Substitutions in a nanobody designed against CyaY

The target is CyaY from Psychromonas ingrahamii, a bacterial frataxin homolog involved in iron-sulfur cluster assembly. The site is a stretch of its beta sheet, with the adjoining loops and a short helical turn.

Target sequence: MNDSEFIQLADQLYQKIEEKIEESGADVDYDQNGSLLTLEFENHTKLIINRQQPLHQVWLATLENGHHYDYNNGKWIDDRSGDEFLTFLSAAIFKQSKETVDFTE

Starting nanobody (VHH): QVQLQESGGGLVQAGGSLRLSCTTSGRDLRFYIISWFRQAPGEEREFVGAIMYVSDRPYYADSVKGRFTISRDNAKNTFYLQMNSLKTEDTAVYYCAAEELGILIYDPEEYKYWGQGTQVTVSS

Here is the predicted structure of the unmutated complex.
Amino acid sequence: MNDSEFIQLADQLYQKIEEKIEESGADVDYDQNGSLLTLEFENHTKLIINRQQPLHQVWLATLENGHHYDYNNGKWIDDRSGDEFLTFLSAAIFKQSKETVDFTE
Amino acid sequence: QVQLQESGGGLVQAGGSLRLSCTTSGRDLRFYIISWFRQAPGEEREFVGAIMYVSDRPYYADSVKGRFTISRDNAKNTFYLQMNSLKTEDTAVYYCAAEELGILIYDPEEYKYWGQGTQVTVSS
């Protein structure tokens, strides 16, 4: 994967997250500033998504842990656990906020 | 405000080991990255490694991978750089640095908070 491909895939990922949040009607505020996408909840906790272009990785920070994701076979996959990013993100949003956001198509 | 202080530098023979400490204070760092950089005389600051504060998964520069290990002790608000199999080219002032997530980890210009540095000298 080259840098241009990474940027395109990461942009698509961010766009999908934002679109699915809007579609869900969930009370989740999002703000993108450069490589950073912040999800903030009504209880004032947040999740931070950060792309690291030189590493070709997307990083996720929750209140409990940090995760690193590589793009494999059409999906973003945790480089230690093998968990799929959007599946984990949906669970993390619910755990912190009790809001449901479904990232399936 | 974040304050960082390095310690543990010194003189060591090539092939030896040394552990540096970076003590943090000042605010909640849960959405920060903590990084080590080094600067040899006459050179630019060079990325050594980084860890998200909440992560147990560090990232390393290729030049130190397999020889250096980053760890932390949250009870002491301290991050460590364990340096093994030291070489003369590892001689440098070592700095810890911190910044909120959202930056390029390799780029020292992205980091706002820096320690004063600790000298490591590796003799042949």
């Amino acid at each position: 994967m080259n840098d241009s491909e990474f940027i395109q895939l990461a942009d698509q990922l961010y766009q999908k997250i934002e679109e699915k949040i809007e579609e869900s009607g969930a009370d989740v505020d999002y703000d993108q500033n450069g490589s950073l996408l912040t999800l903030e909840f009504e209880n004032h906790t947040k999740l931070i998504i950060n792309r690291q272009q030189p590493l070709h990785q997307v990083w996720l920070a929750t209140l409990e842990n940090g995760h690193h994701y590589d793009y494999n076979n059409g999906k973003w996959i945790d480089d230690r656990s093998g968990d799929e990013f959007l599946t984990f993100l949906s669970a993390a949003i619910f755990k912190q906020s009790k809001e449901t956001v479904d990232f399936t198509e | 405000q974040v304050q960082l202080q390095e310690s543990g530098g010194g003189l060591v023979q090539a092939g030896g080991s040394l552990r540096l400490s970076c003590t943090t204070s000042g605010r909640d760092l849960r959405f920060y990255i903590i990084s080590w950089f080094r600067q040899a005389p006459g050179e630019e600051r060079e990325f050594v490694g980084a860890i998200m504060y909440v992560s147990d998964r560090p990232y390393y520069a290729d030049s130190v991978k397999g020889r250096f290990t980053i760890s932390r002790d949250n009870a002491k608000n301290t991050f460590y750089l364990q340096m093994n199999s030291l070489k003369t080219e590892d001689t440098a002032v070592y700095y810890c640095a911190a910044e909120e997530l959202g930056i390029l980890i390799y780029d020292p210009e992205e980091y706002k908070y820096w320690g004063q540095g600790t000298q490591v000298t590796v003799s042949s």

Numbering is sequential along each chain, with no antibody scheme applied. The target offers nonpolar surface at I48, W59 and A61 on the sheet and P54 and L55 on the turn, bordered by the T62 to N65 loop and the charged D78, D79 and R80. Nothing here is measured: structures and outcomes alike are computed predictions. Each trial changes the current lead, meaning the best binder so far, and is compared with it.

1. L101V in CDR3 reduces predicted binding. The leucine rests against target I48, and with valine the complex cannot be modelled reliably. The shorter, beta-branched side chain may fail to reach the sheet, so L101 stays.

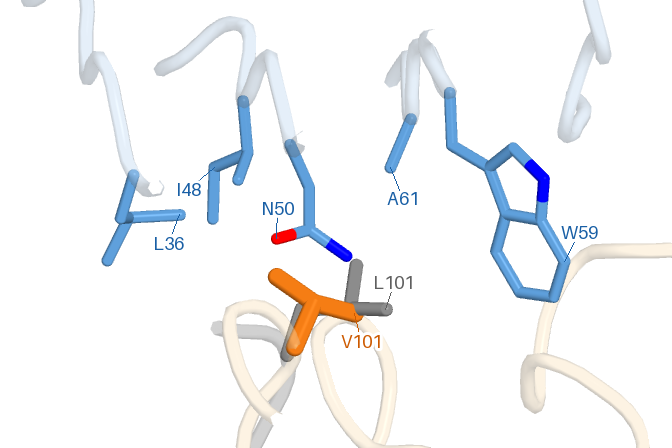
L101V, with the old side chain in gray, the new one in orange, and target L36, I48, N50, W59 and A61 in blue. Here and below, any dashes link polar atoms that lie close in one sampled model; only those that persist from model to model count as bonds in the text.

2. M52F in CDR2 gives a poorer predicted binder. Methionine lies across target W59, G66 and H68, while the placement of the variant is uncertain. A flexible chain may fit here where a rigid ring cannot.

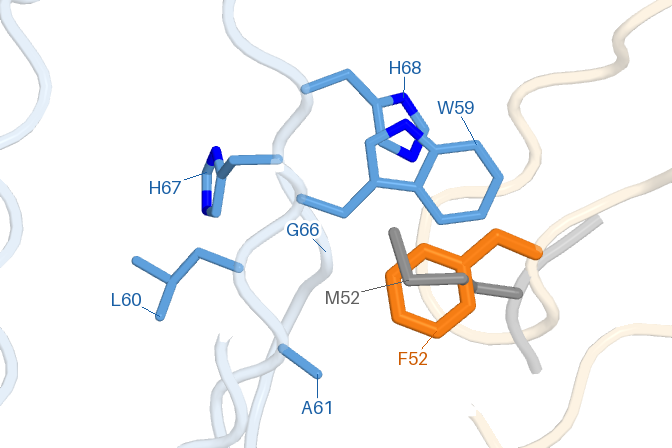
M52F beside target W59, G66 and H68.

3. M52F/S55Q scores below the current lead. Besides replacing the methionine, it enlarges a serine that sits against target G66. No dependable structure emerges, and since M52F is unfavorable alone, the glutamine's own effect is unknown.

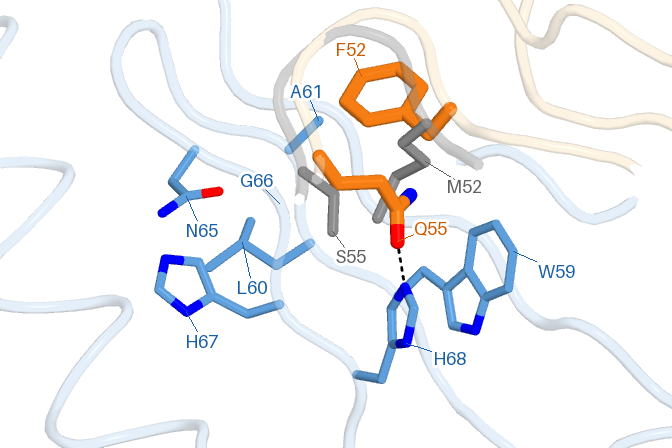
M52F/S55Q with target W59, N65, G66 and H68.

4. I33P/I103A is predicted to diminish binding. In the current lead, I33 of CDR1 touches target W59, and the I103 backbone hydrogen bonds to target Q52. Proline could distort the strand beneath it, but the variant's geometry is unresolved and neither substitution can be singled out.

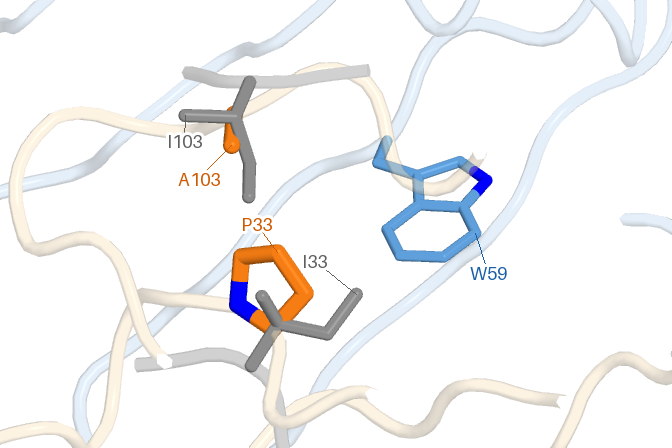
I33P/I103A with target W59.

5. With S55G, predicted affinity is lower. The serine contacts target G66, and the glycine variant has no trustworthy placement. Removing the side chain may cost that contact and loosen the CDR2 turn.

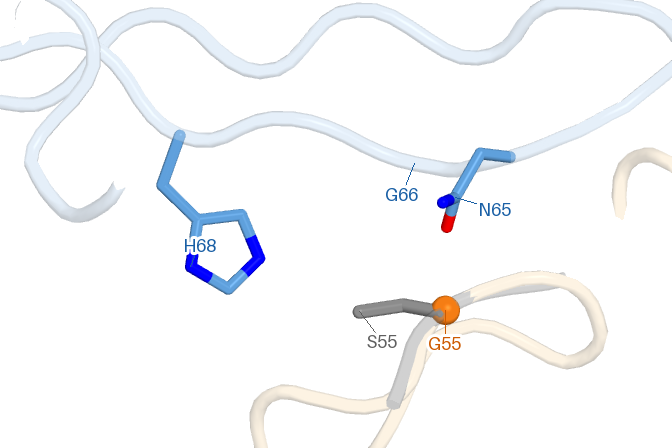
S55G near target N65, G66 and H68.

6. E100F/I103Y leaves predicted binding essentially unchanged. E100 has no consistent partner, whereas F100 reaches target I48. Y103 keeps the backbone bond to target Q52, adds another to target N50 and hydrogen bonds to target N33. Elsewhere, binder D56 loses its salt bridge to target R80, so gains and losses may cancel. The starting design remains the current lead.

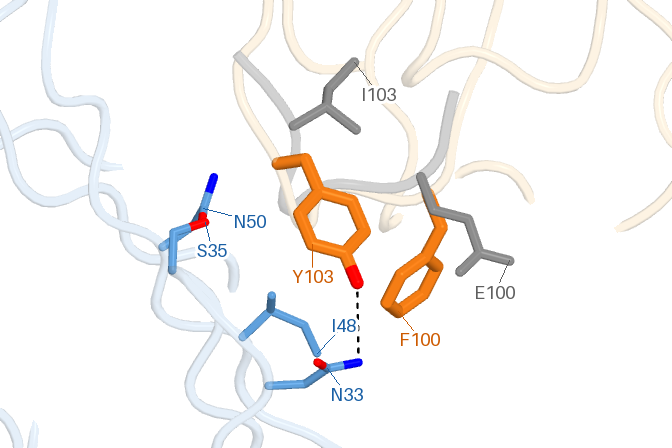
E100F/I103Y with target N33, S35, I48 and N50.

7. Y106L in CDR3 is predicted to boost binding greatly and becomes the current lead. Tyrosine touches only target P54, while leucine covers both P54 and L55, a plausible match of aliphatic surfaces. Over in CDR2, binder R57 gains a hydrogen bond to target H67 and a salt bridge to target D78, so part of the benefit may come from how the whole nanobody sits.

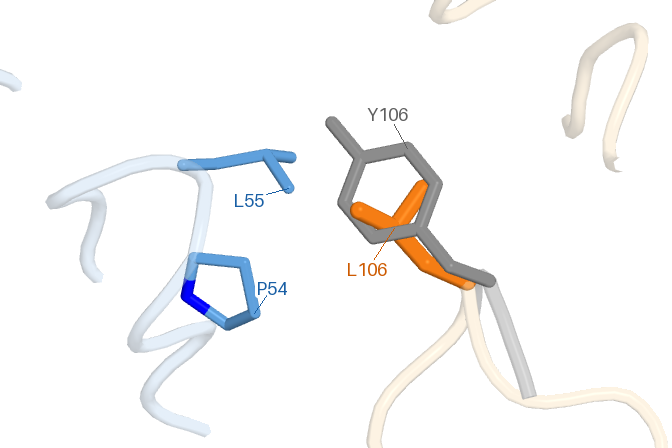
Y106L beside target P54 and L55.

8. Y53W/L106Y scores far below the current lead. Neither aromatic at binder position 53 has a consistent partner, and the restored tyrosine gives up target L55. Binder R57 also loses its links to target H67 and D78, despite new CDR2 contacts around target G66. This looks like the previous gain being undone, although W53 may contribute.

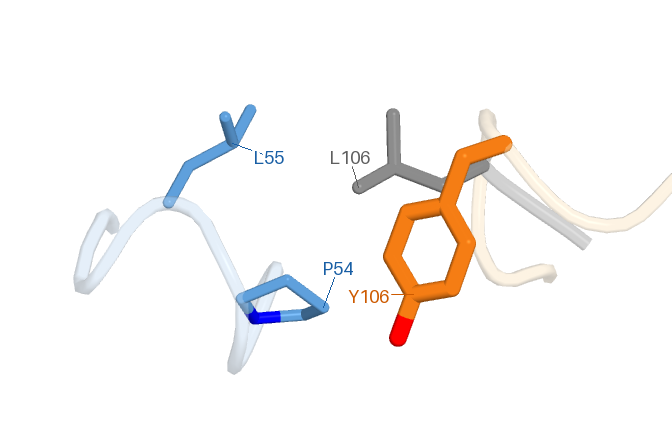
L106Y beside target P54 and L55.

9. Y59I/L106Y is a slightly better predicted binder, and both substitutions are carried forward. I59 keeps the old tyrosine's contacts with target L55 and W59 and adds target H68, while Y106 now reaches both target P54 and L55. This design differs from the start only by Y59I, which isolates that substitution as favorable. The smaller side chain perhaps lets the surfaces settle together without needing leucine at 106.

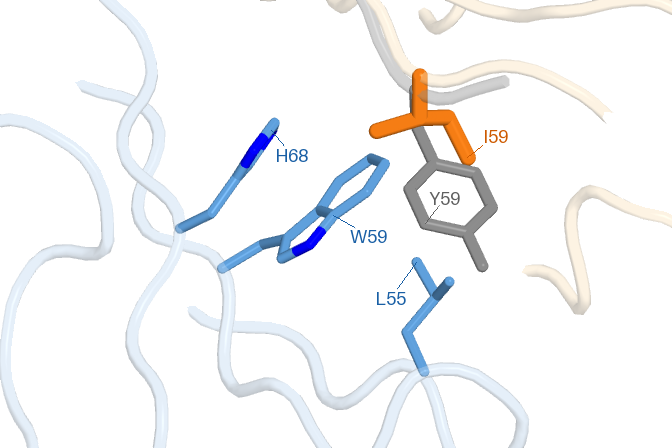
Y59I with target L55, W59 and H68.

10. M52N/Y106I sharply reduces predicted binding. In the current lead, M52 lies on target W59 and G66, and Y106 on target P54 and L55. The variant cannot be placed with confidence. A short polar amide is probably a poor replacement for methionine against tryptophan, but I106 may share the blame.

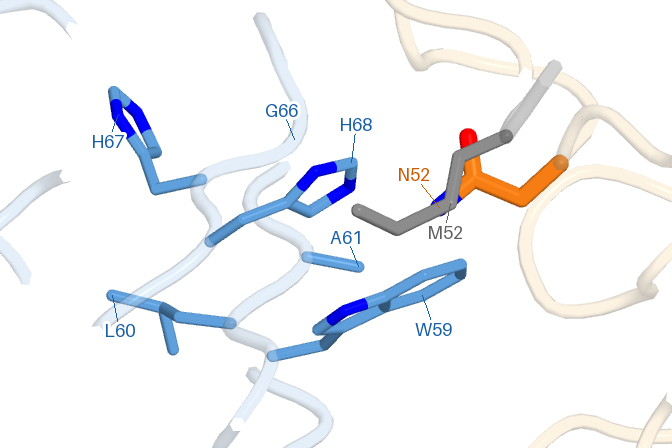
M52N near target W59, G66 and H68.

11. M52F, now in the I59 background, gives a much poorer predicted binder. Again no reliable arrangement replaces methionine's fit against target W59 and G66. Two backgrounds agree, suggesting that this spot depends on shape or flexibility as well as hydrophobicity.

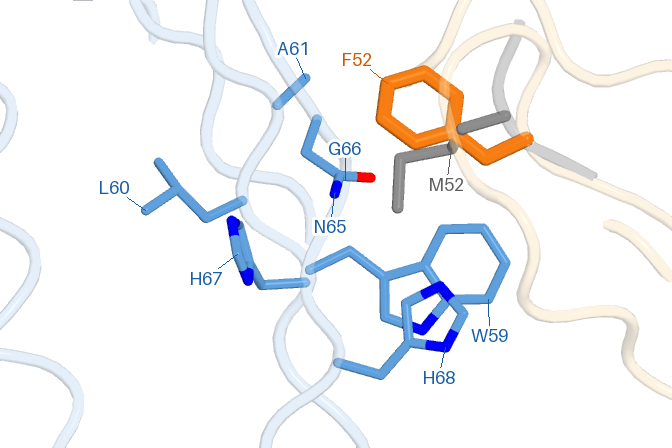
M52F with target W59, N65, G66 and H68.

12. L104D in CDR3 improves predicted binding and joins the current lead. Leucine leans on target P54, whereas aspartate only grazes target Q52 and P54. The contacts do not explain the gain, though a charged group may simply suit a partly exposed position.

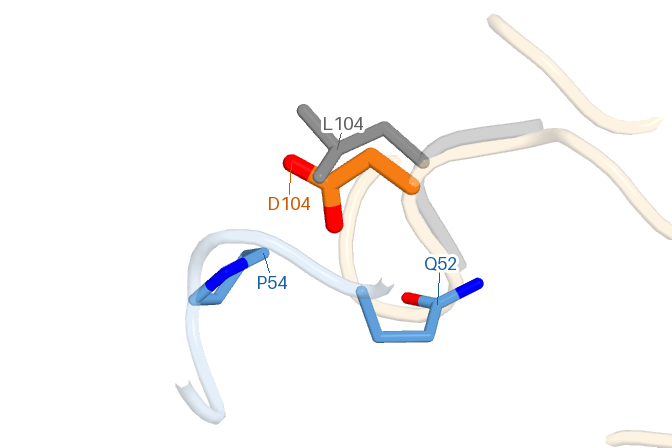
L104D beside target Q52 and P54.

13. For S55G/I59Y, predicted affinity is much lower. G55 only brushes target N65 and G66, although Y59 adds target L55 and a hydrogen bond to target Q57. Binder D56 and R57 lose their hydrogen bonds to target R80 and H67, respectively. Earlier trials favor both serine and isoleucine, so each substitution probably costs something.

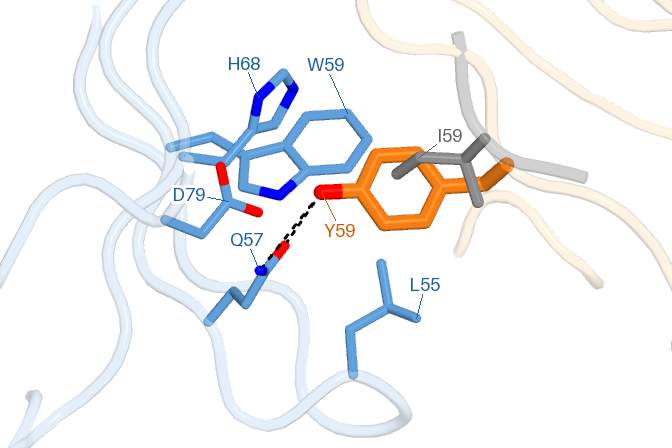
I59Y with target L55, Q57, W59, H68 and D79.

14. V54F is predicted to diminish binding strongly. Valine touches target N65, and phenylalanine spreads onto target L63 and E64 too. Meanwhile binder S55 leaves target G66, and the hydrogen bonds to target R80 and H67 disappear as binder R57 gains contact with target D79. The ring may win its extra surface by displacing the rest of CDR2.

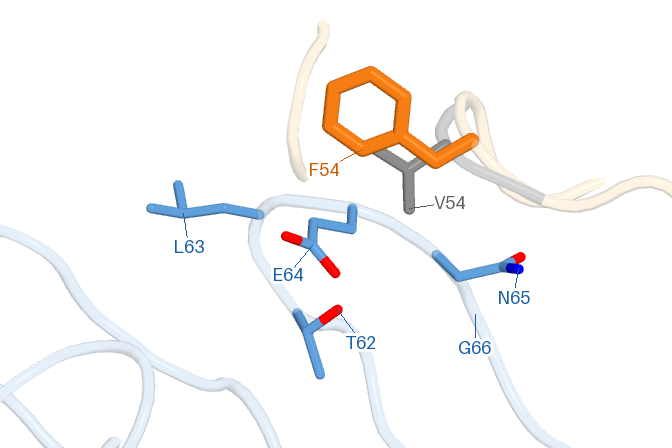
V54F along target T62, L63, E64, N65 and G66.

15. D56E/Y106L scores about level with the current lead and is not kept. Aspartate forms a salt bridge and a backbone hydrogen bond with target R80, which glutamate hardly reaches. L106 touches target P54 but loses L55. New contacts from binder I105 to target L55 and binder L101 to target W59 may compensate. The earlier advantage of leucine at 106 does not show in this combination.

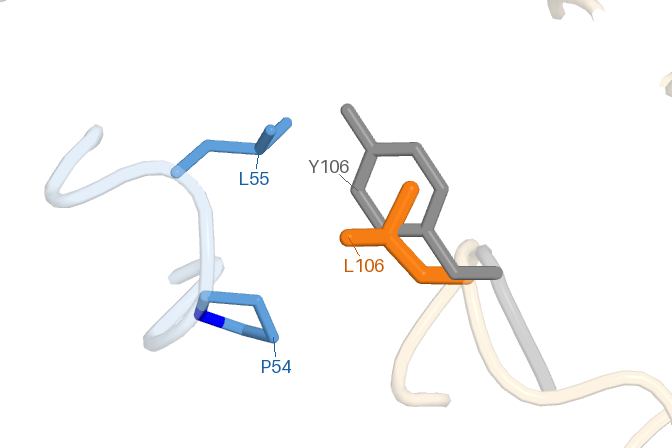
Y106L with target P54 and L55.

16. I103N reduces predicted binding. Asparagine settles against target S35, and its backbone hydrogen bond moves there from target Q52, which binder G102 picks up. Binder L101 gains contacts, but F31, S55 and I59 lose target L63, G66 and H68, respectively. A rearranged CDR3 may be pulling the other loops out of place, and I103 stays.

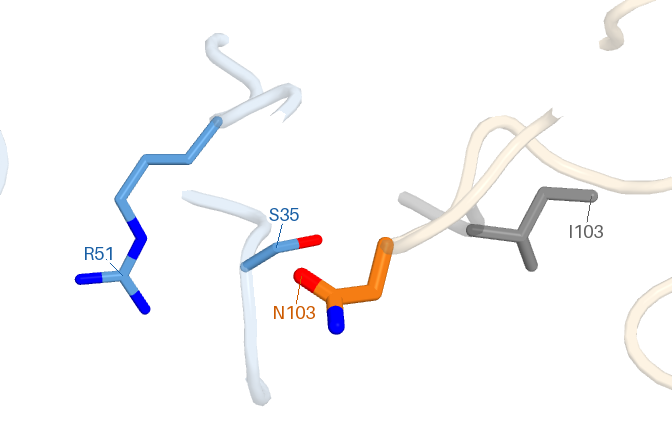
I103N near target S35 and R51.

The best design overall is the one from trial 12, which carries Y59I/L104D relative to the start. It is a far better predicted binder than the starting nanobody, and its interface is modelled with confidence.

Final sequence: QVQLQESGGGLVQAGGSLRLSCTTSGRDLRFYIISWFRQAPGEEREFVGAIMYVSDRPIYADSVKGRFTISRDNAKNTFYLQMNSLKTEDTAVYYCAAEELGIDIYDPEEYKYWGQGTQVTVSS

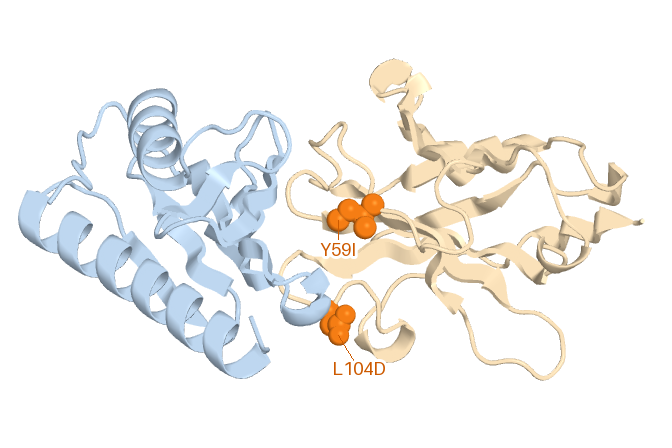
The final complex, with the target in pale blue, the binder in pale orange and the Y59I/L104D side chains as orange spheres.

The predictions favor a binder that covers target W59 with aliphatic or flexible side chains, here I33, M52, I59 and I105, while binder F31 and L101 cover target I48. Methionine is preferred over phenylalanine at 52, isoleucine over tyrosine at 59, and leucine over valine at 101. Binder position 106 can be leucine or tyrosine, depending on its neighbors, and the gains involving it come with contact to both target P54 and L55. At 104, aspartate is favored over leucine despite making little contact.

Around that core, the predictions favor a compact V54 and S55 against target N65 and G66, and an R57 able to reach target H67, D78 and D79. Binder G102 and I103 supply backbone bonds to target S35 and Q52. The salt bridge from binder D56 to target R80 looks more negotiable, since designs lacking it can score about the same. Avoid phenylalanine at 52 or 54, glycine at 55 and asparagine at 103, and be wary of extra local contacts that come at the expense of the CDR2 hydrogen bonds.